# Swaps in a minibinder against an Alicyclobacillus aldolase-family protein

The target was a class II aldolase/adducin family protein from Alicyclobacillus.

Target sequence: MDNIDALCTVLRVLADNGFVYGPGGNASIRLDDKTIAITASGSSFDSLVRDNFVKVNLESGECCVSGAPRPSSETSMHLAIYRTHPKVNVVLHTHPTYCIALSTVSDELPILFPDQAALVGKTKVLRYMLPTTEQFGRSVAMELVKSNVCSLILQNHGLVVTGSTVLQAFYRTQIVEQACKIYLSALSTREKVRELSQEEILEIQNLEAERYRNQMLTQYKRFWTEV

Starting binder, 80 residues: SNSRYFFKRLDAILAHMTPEQQIDAEYEVLVLIGELAQRRGLSAQEMRERIRAGELDYDEARQLAGSLRALRRIAGVSAL

Here is the predicted structure of the unmutated complex.
């Protein structure tokens, strides 16, 4: 299974599980140092095939193939991320219900459970900005670098997740939404929410089993093709 | 040049810019750092740490210093 086929597979799972609705969301993958493939404008995660991806030049932002479909209206955000993050190979943008809901009432998402600590780490919430603009895309990329995070909740909008592989970005997307659901559920009790401490987070991240699992996730392409 | 002060010097220049200019200037610097990181096979964060430590080759130091000079011209400042 190649990387675009793997991406189509995980995007269909995300659609089936309510991470996007209608033509919502967009996703991209780095093809090489100079190009990305990004979902076409108006495409739906529930029915993507290879022909729904548009090759775009990373530096110029121009479509590589004449007559190709129009790329996502949020292409500038994806390009800004890749230009500032050389180790990122996958960018997923979704509209997860609990991420959006949390963003309307909280400016933070604490680390609540071991898989969140190990596979995602910190998540930031970015204040609402008008989507599709160059400034929006630049601000998303800047926050990811400056906060050194792989996930960014976009207030009143959705979620952006980065990964070095398709599987890594997919799991991170699922875990952030799970964390938002747990946090909202805990907040609704009006009881004090017990968060993992910095010491507990570091202990989890330093477990040999977790380091091994993270190493395997960064080698997703190699792992899939060798099995 | 003395690259371990790069970010401090950048912040000083940015203080003379409008918020919109600051976003554009910071983004252009982050793109340059991303390019330098890519040449070394590093993450953006690893490259930022190298810059703070002054661990750059001649061409990298020249490019970063050049970026500050360009931003000084845009901001209308010469001593930062």
């Amino acid at each position: 299974m190649d990387n675009i086929d793997a991406l189509c597979t995980v995007l269909r799972v995300l659609a089936d599980n309510g991470f996007v609705y209608g033509p919502g969301g967009n996703a991209s993958i780095r093809l090489d140092d100079k190009t990305i493939a990004i979902t076409a404008s108006g495409s739906s995660f529930d029915s993507l095939v290879r022909d729904n991806f548009v090759k775009v030049n990373l530096e110029s932002g121009e479509c590589c193939v004449s007559g190709a479909p129009r790329p996502s209206s949020e292409t500038s955000m994806h390009l800004a991320i890749y230009r500032t993050h050389p180790k990122v190979n996958v960018v997923l943008h979704t509209h997860p219900t609990y991420c959006i809901a949390l963003s309307t009432v909280s400016d933070e998402l604490p680390i609540l459970f071991p898989d969140q600590a190990a596979l995602v780490g910190k998540t930031k919430v970015l204040r609402y900005m008008l989507p599709t603009t160059e400034q929006f895309g630049r601000s998303v990329a800047m926050e990811l670098v400056k906060s050194n995070v792989c996930s960014l909740i976009l207030q009143n909008h959705g979620l952006v997740v980065t990964g070095s592989t398709v599987l890594q970005a997919f799991y991170r997307t699922q875990i952030v939404e799970q964390a938002c659901k747990i946090y909202l559920s805990a907040l609704s009790t009006r009881e004090k929410v017990r968060e993992l401490s910095q010491e507990e987070i570091l202990e989890i991240q330093n477990l040999e089993a977790e380091r091994y699992r993270n190493q395997m996730l960064t080698q997703y392409k190699r792992f899939w093709t060798e099995v | 040049s003395n690259s371990r002060y790069f970010f401090k010097r950048l912040d000083a220049i940015l203080a003379h810019m409008t918020p919109e200019q600051q976003i554009d200037a910071e983004y252009e610097v982050l793109v340059l750092i991303g390019e330098l990181a890519q040449r070394r096979g590093l993450s953006a964060q690893e490259m930022r740490e190298r810059i703070r430590a002054g661990e750059l080759d001649y061409d990298e130091a020249r490019q970063l210093a050049g970026s500050l000079r360009a931003l000084r011209r845009i901001a209308g400042v010469s001593a930062l």

The target site comprised two helical stretches, around T84 and M142, and neighbouring loops. All structures and binding effects described here were computed, not measured.

The binder's second helix made most of the starting contacts. Its Y27 lay against target A80, T84, R138 and M142 and hydrogen-bonded to R83, while binder D24 and E26 formed salt bridges with target R138 and K146, respectively. Each variant was built on the best design so far, the baseline, and its swaps were kept only if it improved on that design.

## L to P at position 42

With proline here, predicted binding was far poorer. Binder L42, in a loop, had only grazed target P86 and K87, yet the variant had no reliable pose. Proline may have distorted the backbone beside binder G41, which had hydrogen-bonded to target K87.

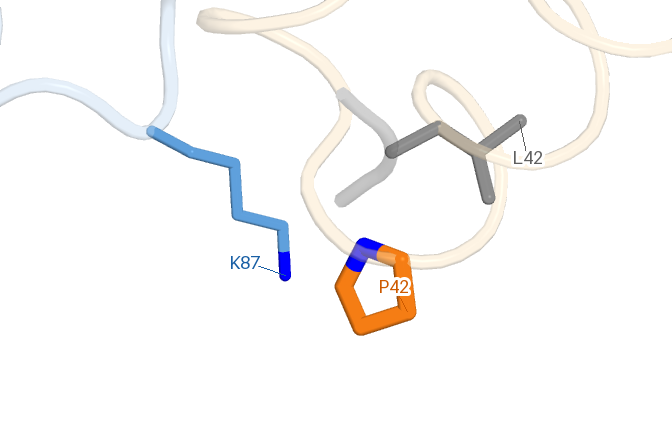
L to P at position 42, overlaid on the earlier pose near target K87, with the old side chain gray, the new orange and target residues blue. Each close-up shows one of several predicted models, with close polar atoms joined by dashes; the description keeps to bonds found in a majority of the models.

## Q to K at position 38

The lysine variant was predicted to associate more readily and became the baseline. Like the glutamine, this second-helix lysine rested on target P86, while binder R48 gained contact with target V145. The positive charge may have suited nearby target D33, although no salt bridge appeared at this stage.

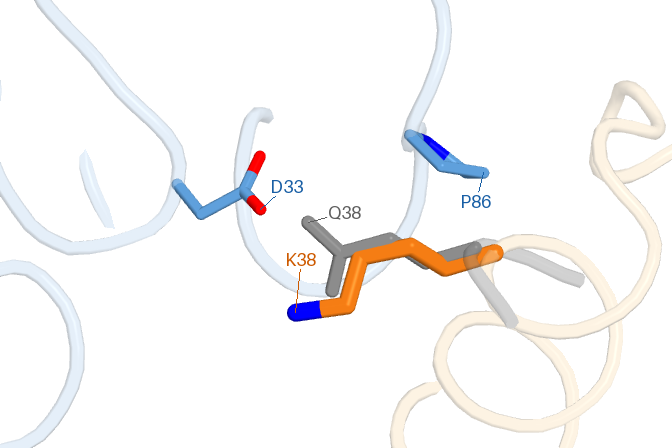
Q to K at position 38, with target D33 and P86.

## L to Y at position 42

Tyrosine against the baseline was roughly a tie in predicted binding, so leucine stayed. Both merely brushed target P86 and K87, suggesting that this loop position tolerated bulk without profiting from it.

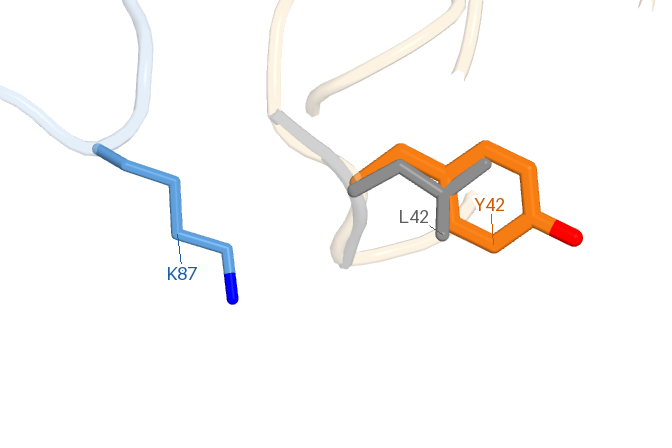
L to Y at position 42, with target K87.

## D to W at position 24, R to D at position 48

With both swaps, binding was expected to be far poorer. Binder D24 had paired with target R138, and third-helix R48 had leaned on target V145. No dependable pose emerged to show which replacement mattered more.

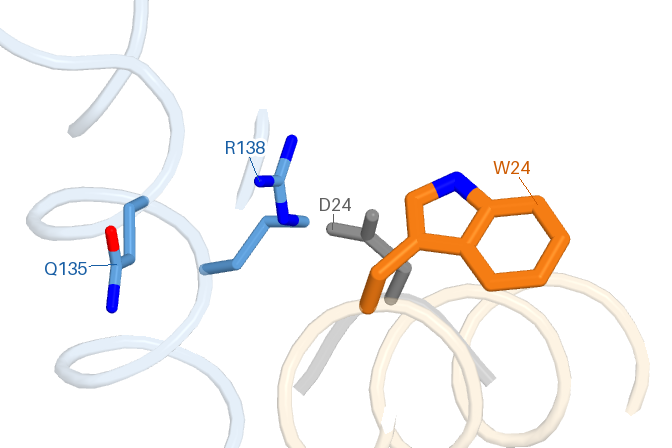
D to W at position 24, with target Q135 and R138.

## E to D at position 26, V to I at position 31

This variant was modelled as associating far less readily than the baseline. Binder I31 sat more closely against target R83 and T84 than valine had, and binder L30 also reached T84. However, D26 kept target M142 but lost the K146 salt bridge, probably because aspartate is one carbon shorter. Binder Y27 also lost its hydrogen bond to target R83.

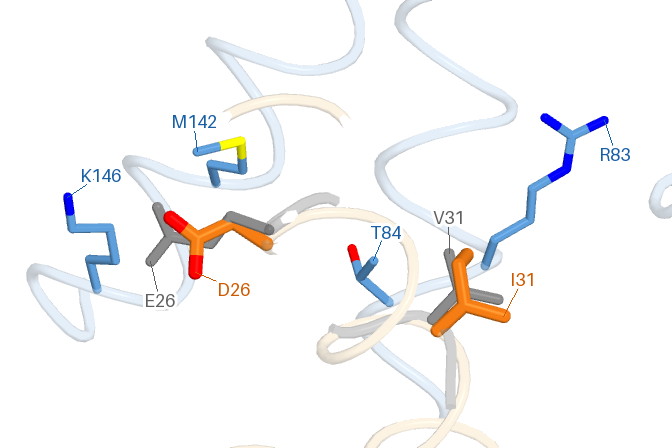
E to D at position 26 and V to I at position 31, with target R83, T84, M142 and K146.

## V to I at position 31, G to P at position 34

The predicted advantage went to the baseline by a wide margin. Both original residues had skimmed the target around R83, and the variant could not be placed with confidence. Proline plausibly disrupted the second helix, though it was not tested alone.

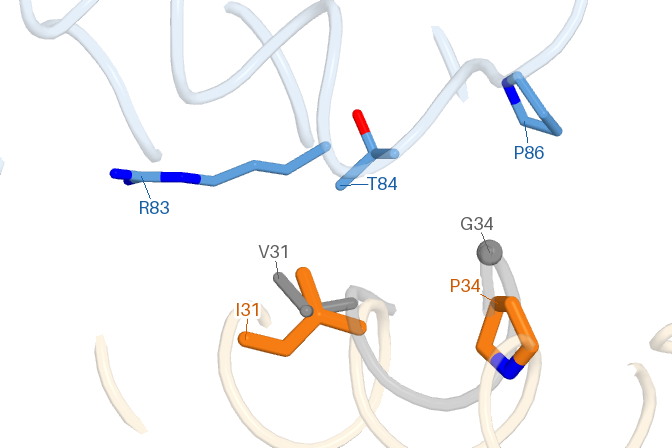
V to I at position 31 and G to P at position 34, with target R83, T84 and P86.

## D to N at position 24, L to A at position 30

With these swaps, predicted binding was better, and both entered the baseline. Binder N24 replaced the salt bridge to target R138 with a hydrogen bond. The smaller A30 touched target T84 and M142, where leucine had touched M142 and V145. Binder I23 gained contact with target R138, while E26 lost packing on target K146 but kept its salt bridge. The helix may have settled differently, but neither swap could be credited alone.

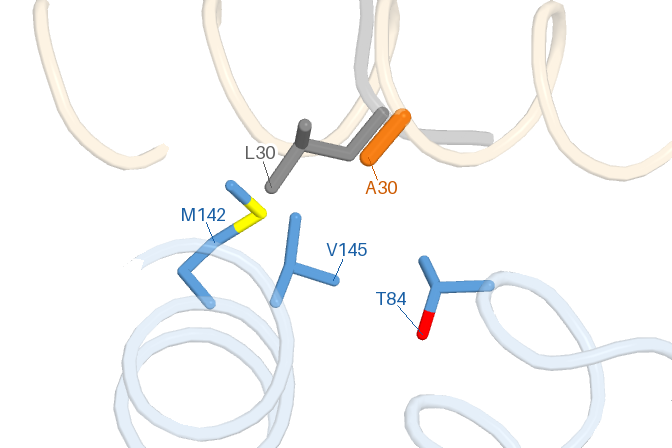
L to A at position 30, with target T84, M142 and V145.

## K to R at position 38, L to V at position 42

This variant was predicted to associate less readily than the baseline. Binder R38 pressed against target D33 and P86, which lysine had only grazed in this baseline, and formed a salt bridge with D33. Binder V42 remained as peripheral as leucine. The contacts did not explain the loss.

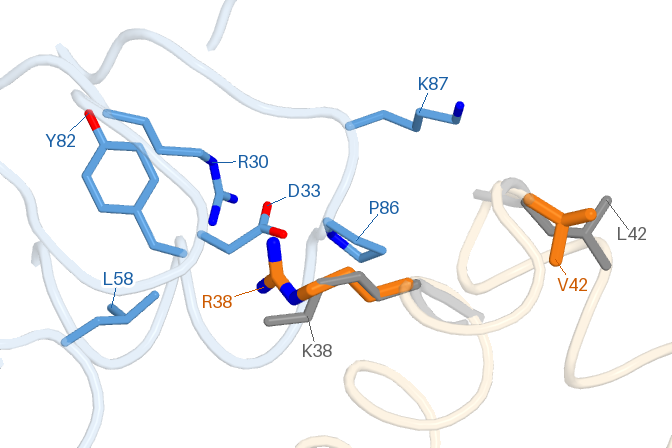
K to R at position 38 and L to V at position 42, with target residues including D33, P86 and K87.

## I to L at position 23, E to Y at position 26, A to V at position 30, A to G at position 44

Predicted binding favored the baseline. Binder L23 added contact with target M142, V30 reached target V145, and E28 paired with target R138. However, Y26 lay against target M142 and K146 without a salt bridge, and binder R48 left target V145. The missing charge, or a third helix loosened by G44, may have outweighed the new contacts.

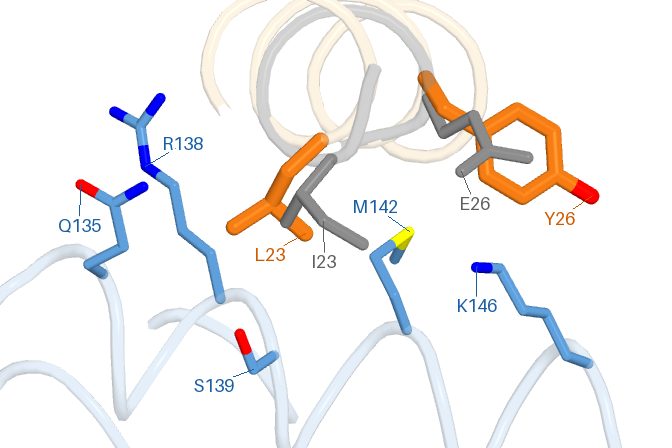
I to L at position 23 and E to Y at position 26, with target residues including R138, M142 and K146.

## E to D at position 26, Y to W at position 27

With this pair, computed binding was far poorer. No trustworthy pose remained. Aspartate may have fallen short of target K146, while tryptophan was bulkier than binder Y27 and lacked its hydroxyl, a likely partner for target R83.

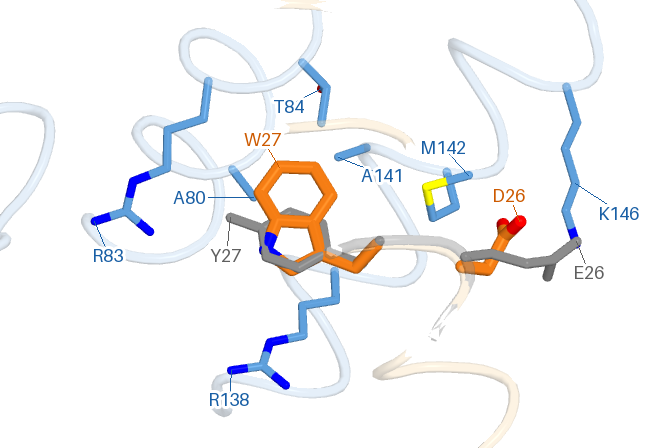
E to D at position 26 and Y to W at position 27, overlaid on the earlier pose near target R83, T84, M142 and K146.

## E to Y at position 26, Y to R at position 27

This variant was expected to associate far less readily than the baseline. Its placement was uncertain. The swaps removed the acidic partner of target K146 and replaced a well-packed ring with a positive charge, which target R83 and R138 may have repelled.

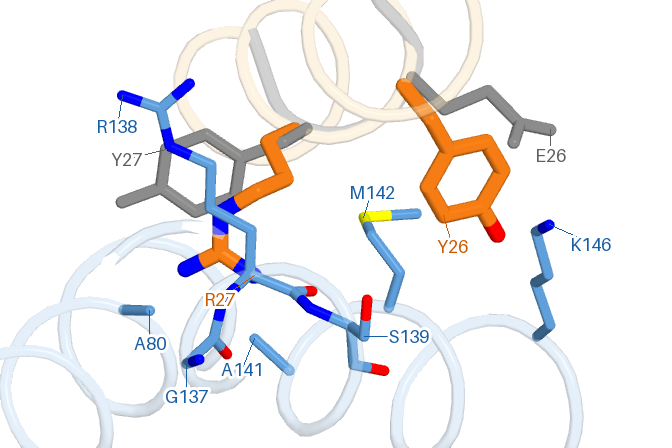
E to Y at position 26 and Y to R at position 27, overlaid on the earlier pose near target A80, R138, M142 and K146.

## E to D at position 28

Aspartate roughly tied with the baseline in predicted binding and was not kept. Neither acid made steady contact with the target from this second-helix position, consistent with the lack of a clear change.

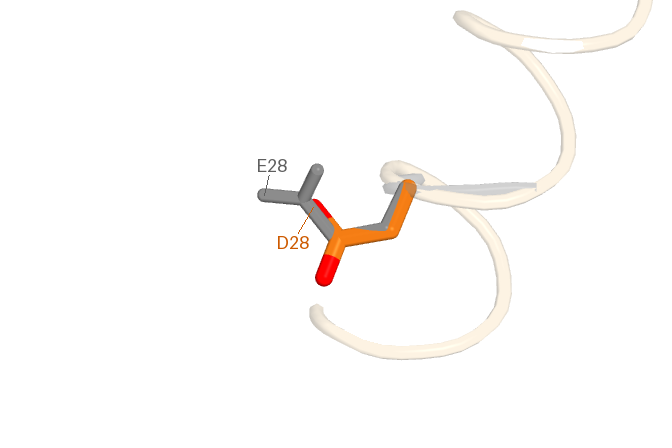
E to D at position 28, with no target residue close enough to draw.

## E to Y at position 26, G to M at position 34

With both swaps, modelled binding was far poorer. No reliable pose was found. Tyrosine could not replace glutamate's salt bridge with target K146, and methionine may have crowded target R83 and P86, which glycine had just brushed.

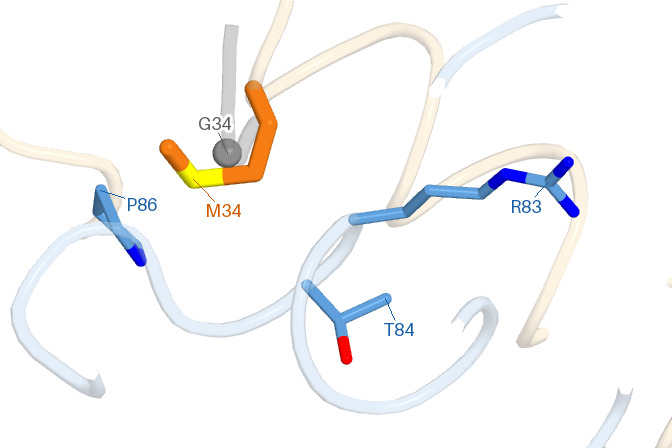
G to M at position 34, with target R83, T84 and P86.

## E to D at position 26, R to E at position 48

This variant was predicted to associate far less readily than the baseline. The swaps shortened the partner of target K146 and reversed the charge of the residue resting on target V145. Without a dependable pose, the cause stayed unresolved.

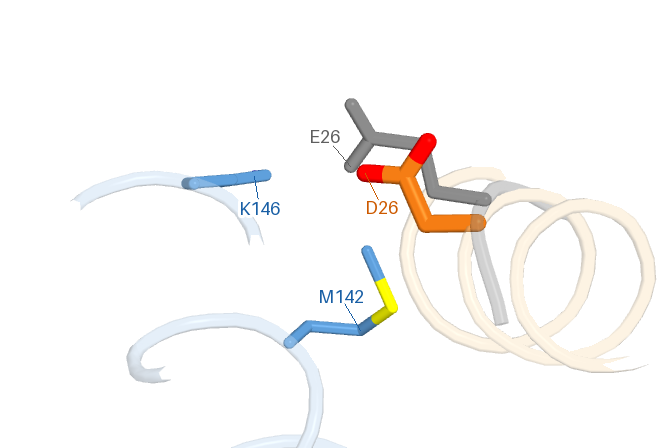
E to D at position 26, overlaid on the earlier pose near target M142 and K146.

## E to D at position 28, G to A at position 34, L to F at position 36, L to A at position 71

The predicted advantage went to the variant, which became the baseline. Binder A34 settled against target T84, whereas glycine had only skimmed R83 and P86. Alanine may have filled a small gap and steadied the helix. Binder positions 28, 36 and 71, the last in the fourth helix, had no steady target contact before or after, but could have contributed through the fold.

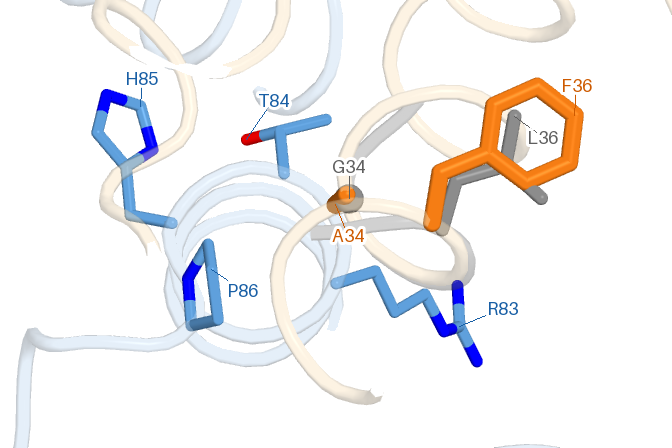
G to A at position 34 and L to F at position 36, with target R83, T84, H85 and P86.

## E to Q at position 20, I to E at position 23, L to Q at position 42, A to I at position 44

With these swaps, binding was expected to be far poorer. Binder Q20 stayed on target Q135, and E23 traded packing on target R138 for hydrogen bonds to Q135 and S139. Binder Q42 lost touch with the target, while I44 pressed on target P86. The loss may have arisen elsewhere: hydrogen bonds from binder Y27 and G41 to target R83 and K87 disappeared, and binder K38 approached the like-charged target R30.

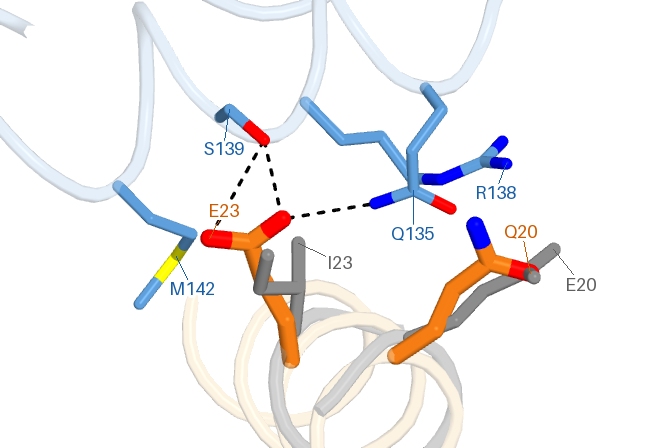
E to Q at position 20 and I to E at position 23, with target Q135, R138, S139 and M142.

## A to D at position 34

The aspartate variant was predicted to associate far less readily than the baseline. Binder D34 kept alanine's contact with target T84, added R83 and P86, and hydrogen-bonded to the H85 backbone. Partly burying a charge without a salt bridge may have cost more than these contacts returned. Binder K38 also came near target R30, a possible repulsion.

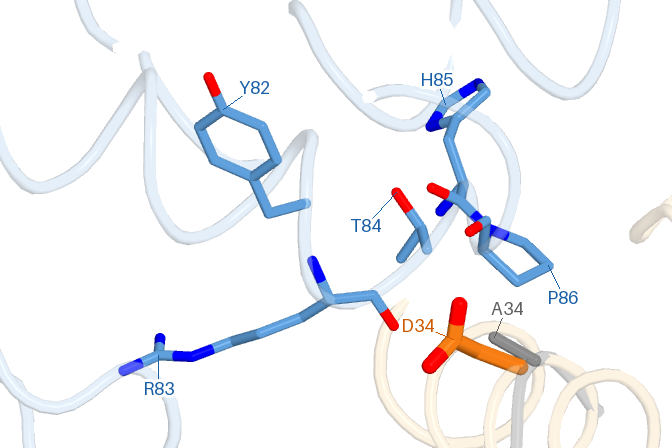
A to D at position 34, with target Y82 through P86.

## The resulting design and the target's preferences

The best design combined Q to K at position 38, D to N at position 24, L to A at position 30, E to D at position 28, G to A at position 34, L to F at position 36 and L to A at position 71. Its predicted binding was far better than the start's, and its interface was modelled with confidence.

Final sequence: SNSRYFFKRLDAILAHMTPEQQINAEYDVAVLIAEFAKRRGLSAQEMRERIRAGELDYDEARQLAGSLRAARRIAGVSAL

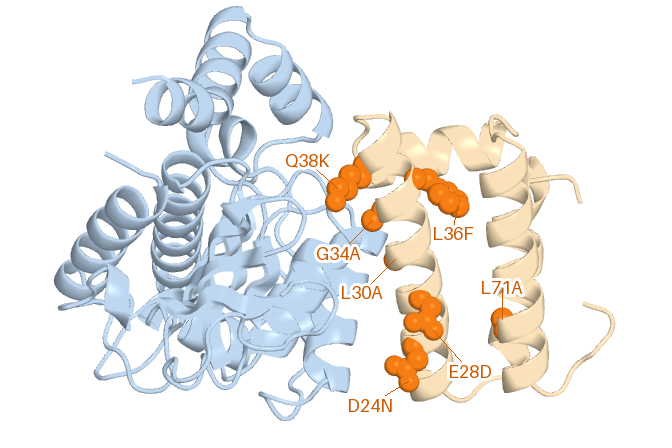
The final complex, with the target pale blue, the binder pale orange and side chains that differ from the start as orange spheres.

The predictions favored a binder helix with tyrosine at position 27, nestled among target A80, T84, R138 and M142 and hydrogen-bonded to R83. Beside it they favored glutamate at position 26, long enough to reach target K146. Every variant that changed either fared worse, though always with other swaps present.

Small alanines at binder positions 30 and 34 suited the surface around target T84. Nonpolar I23 and hydrogen-bonding N24 on the binder engaged target R138, and lysine at position 38 ended up paired with target D33. Binder E20, G41, Q45 and R48 completed the rim against target Q135, K87, N148 and V145, respectively.

The predictions disfavored proline at binder position 42 and aspartate at 34. Less certainly, since those swaps came in pairs, they also disfavored proline or methionine at 34, tryptophan at 24 and acids at 48. Extra contacts alone did not reliably improve predicted binding.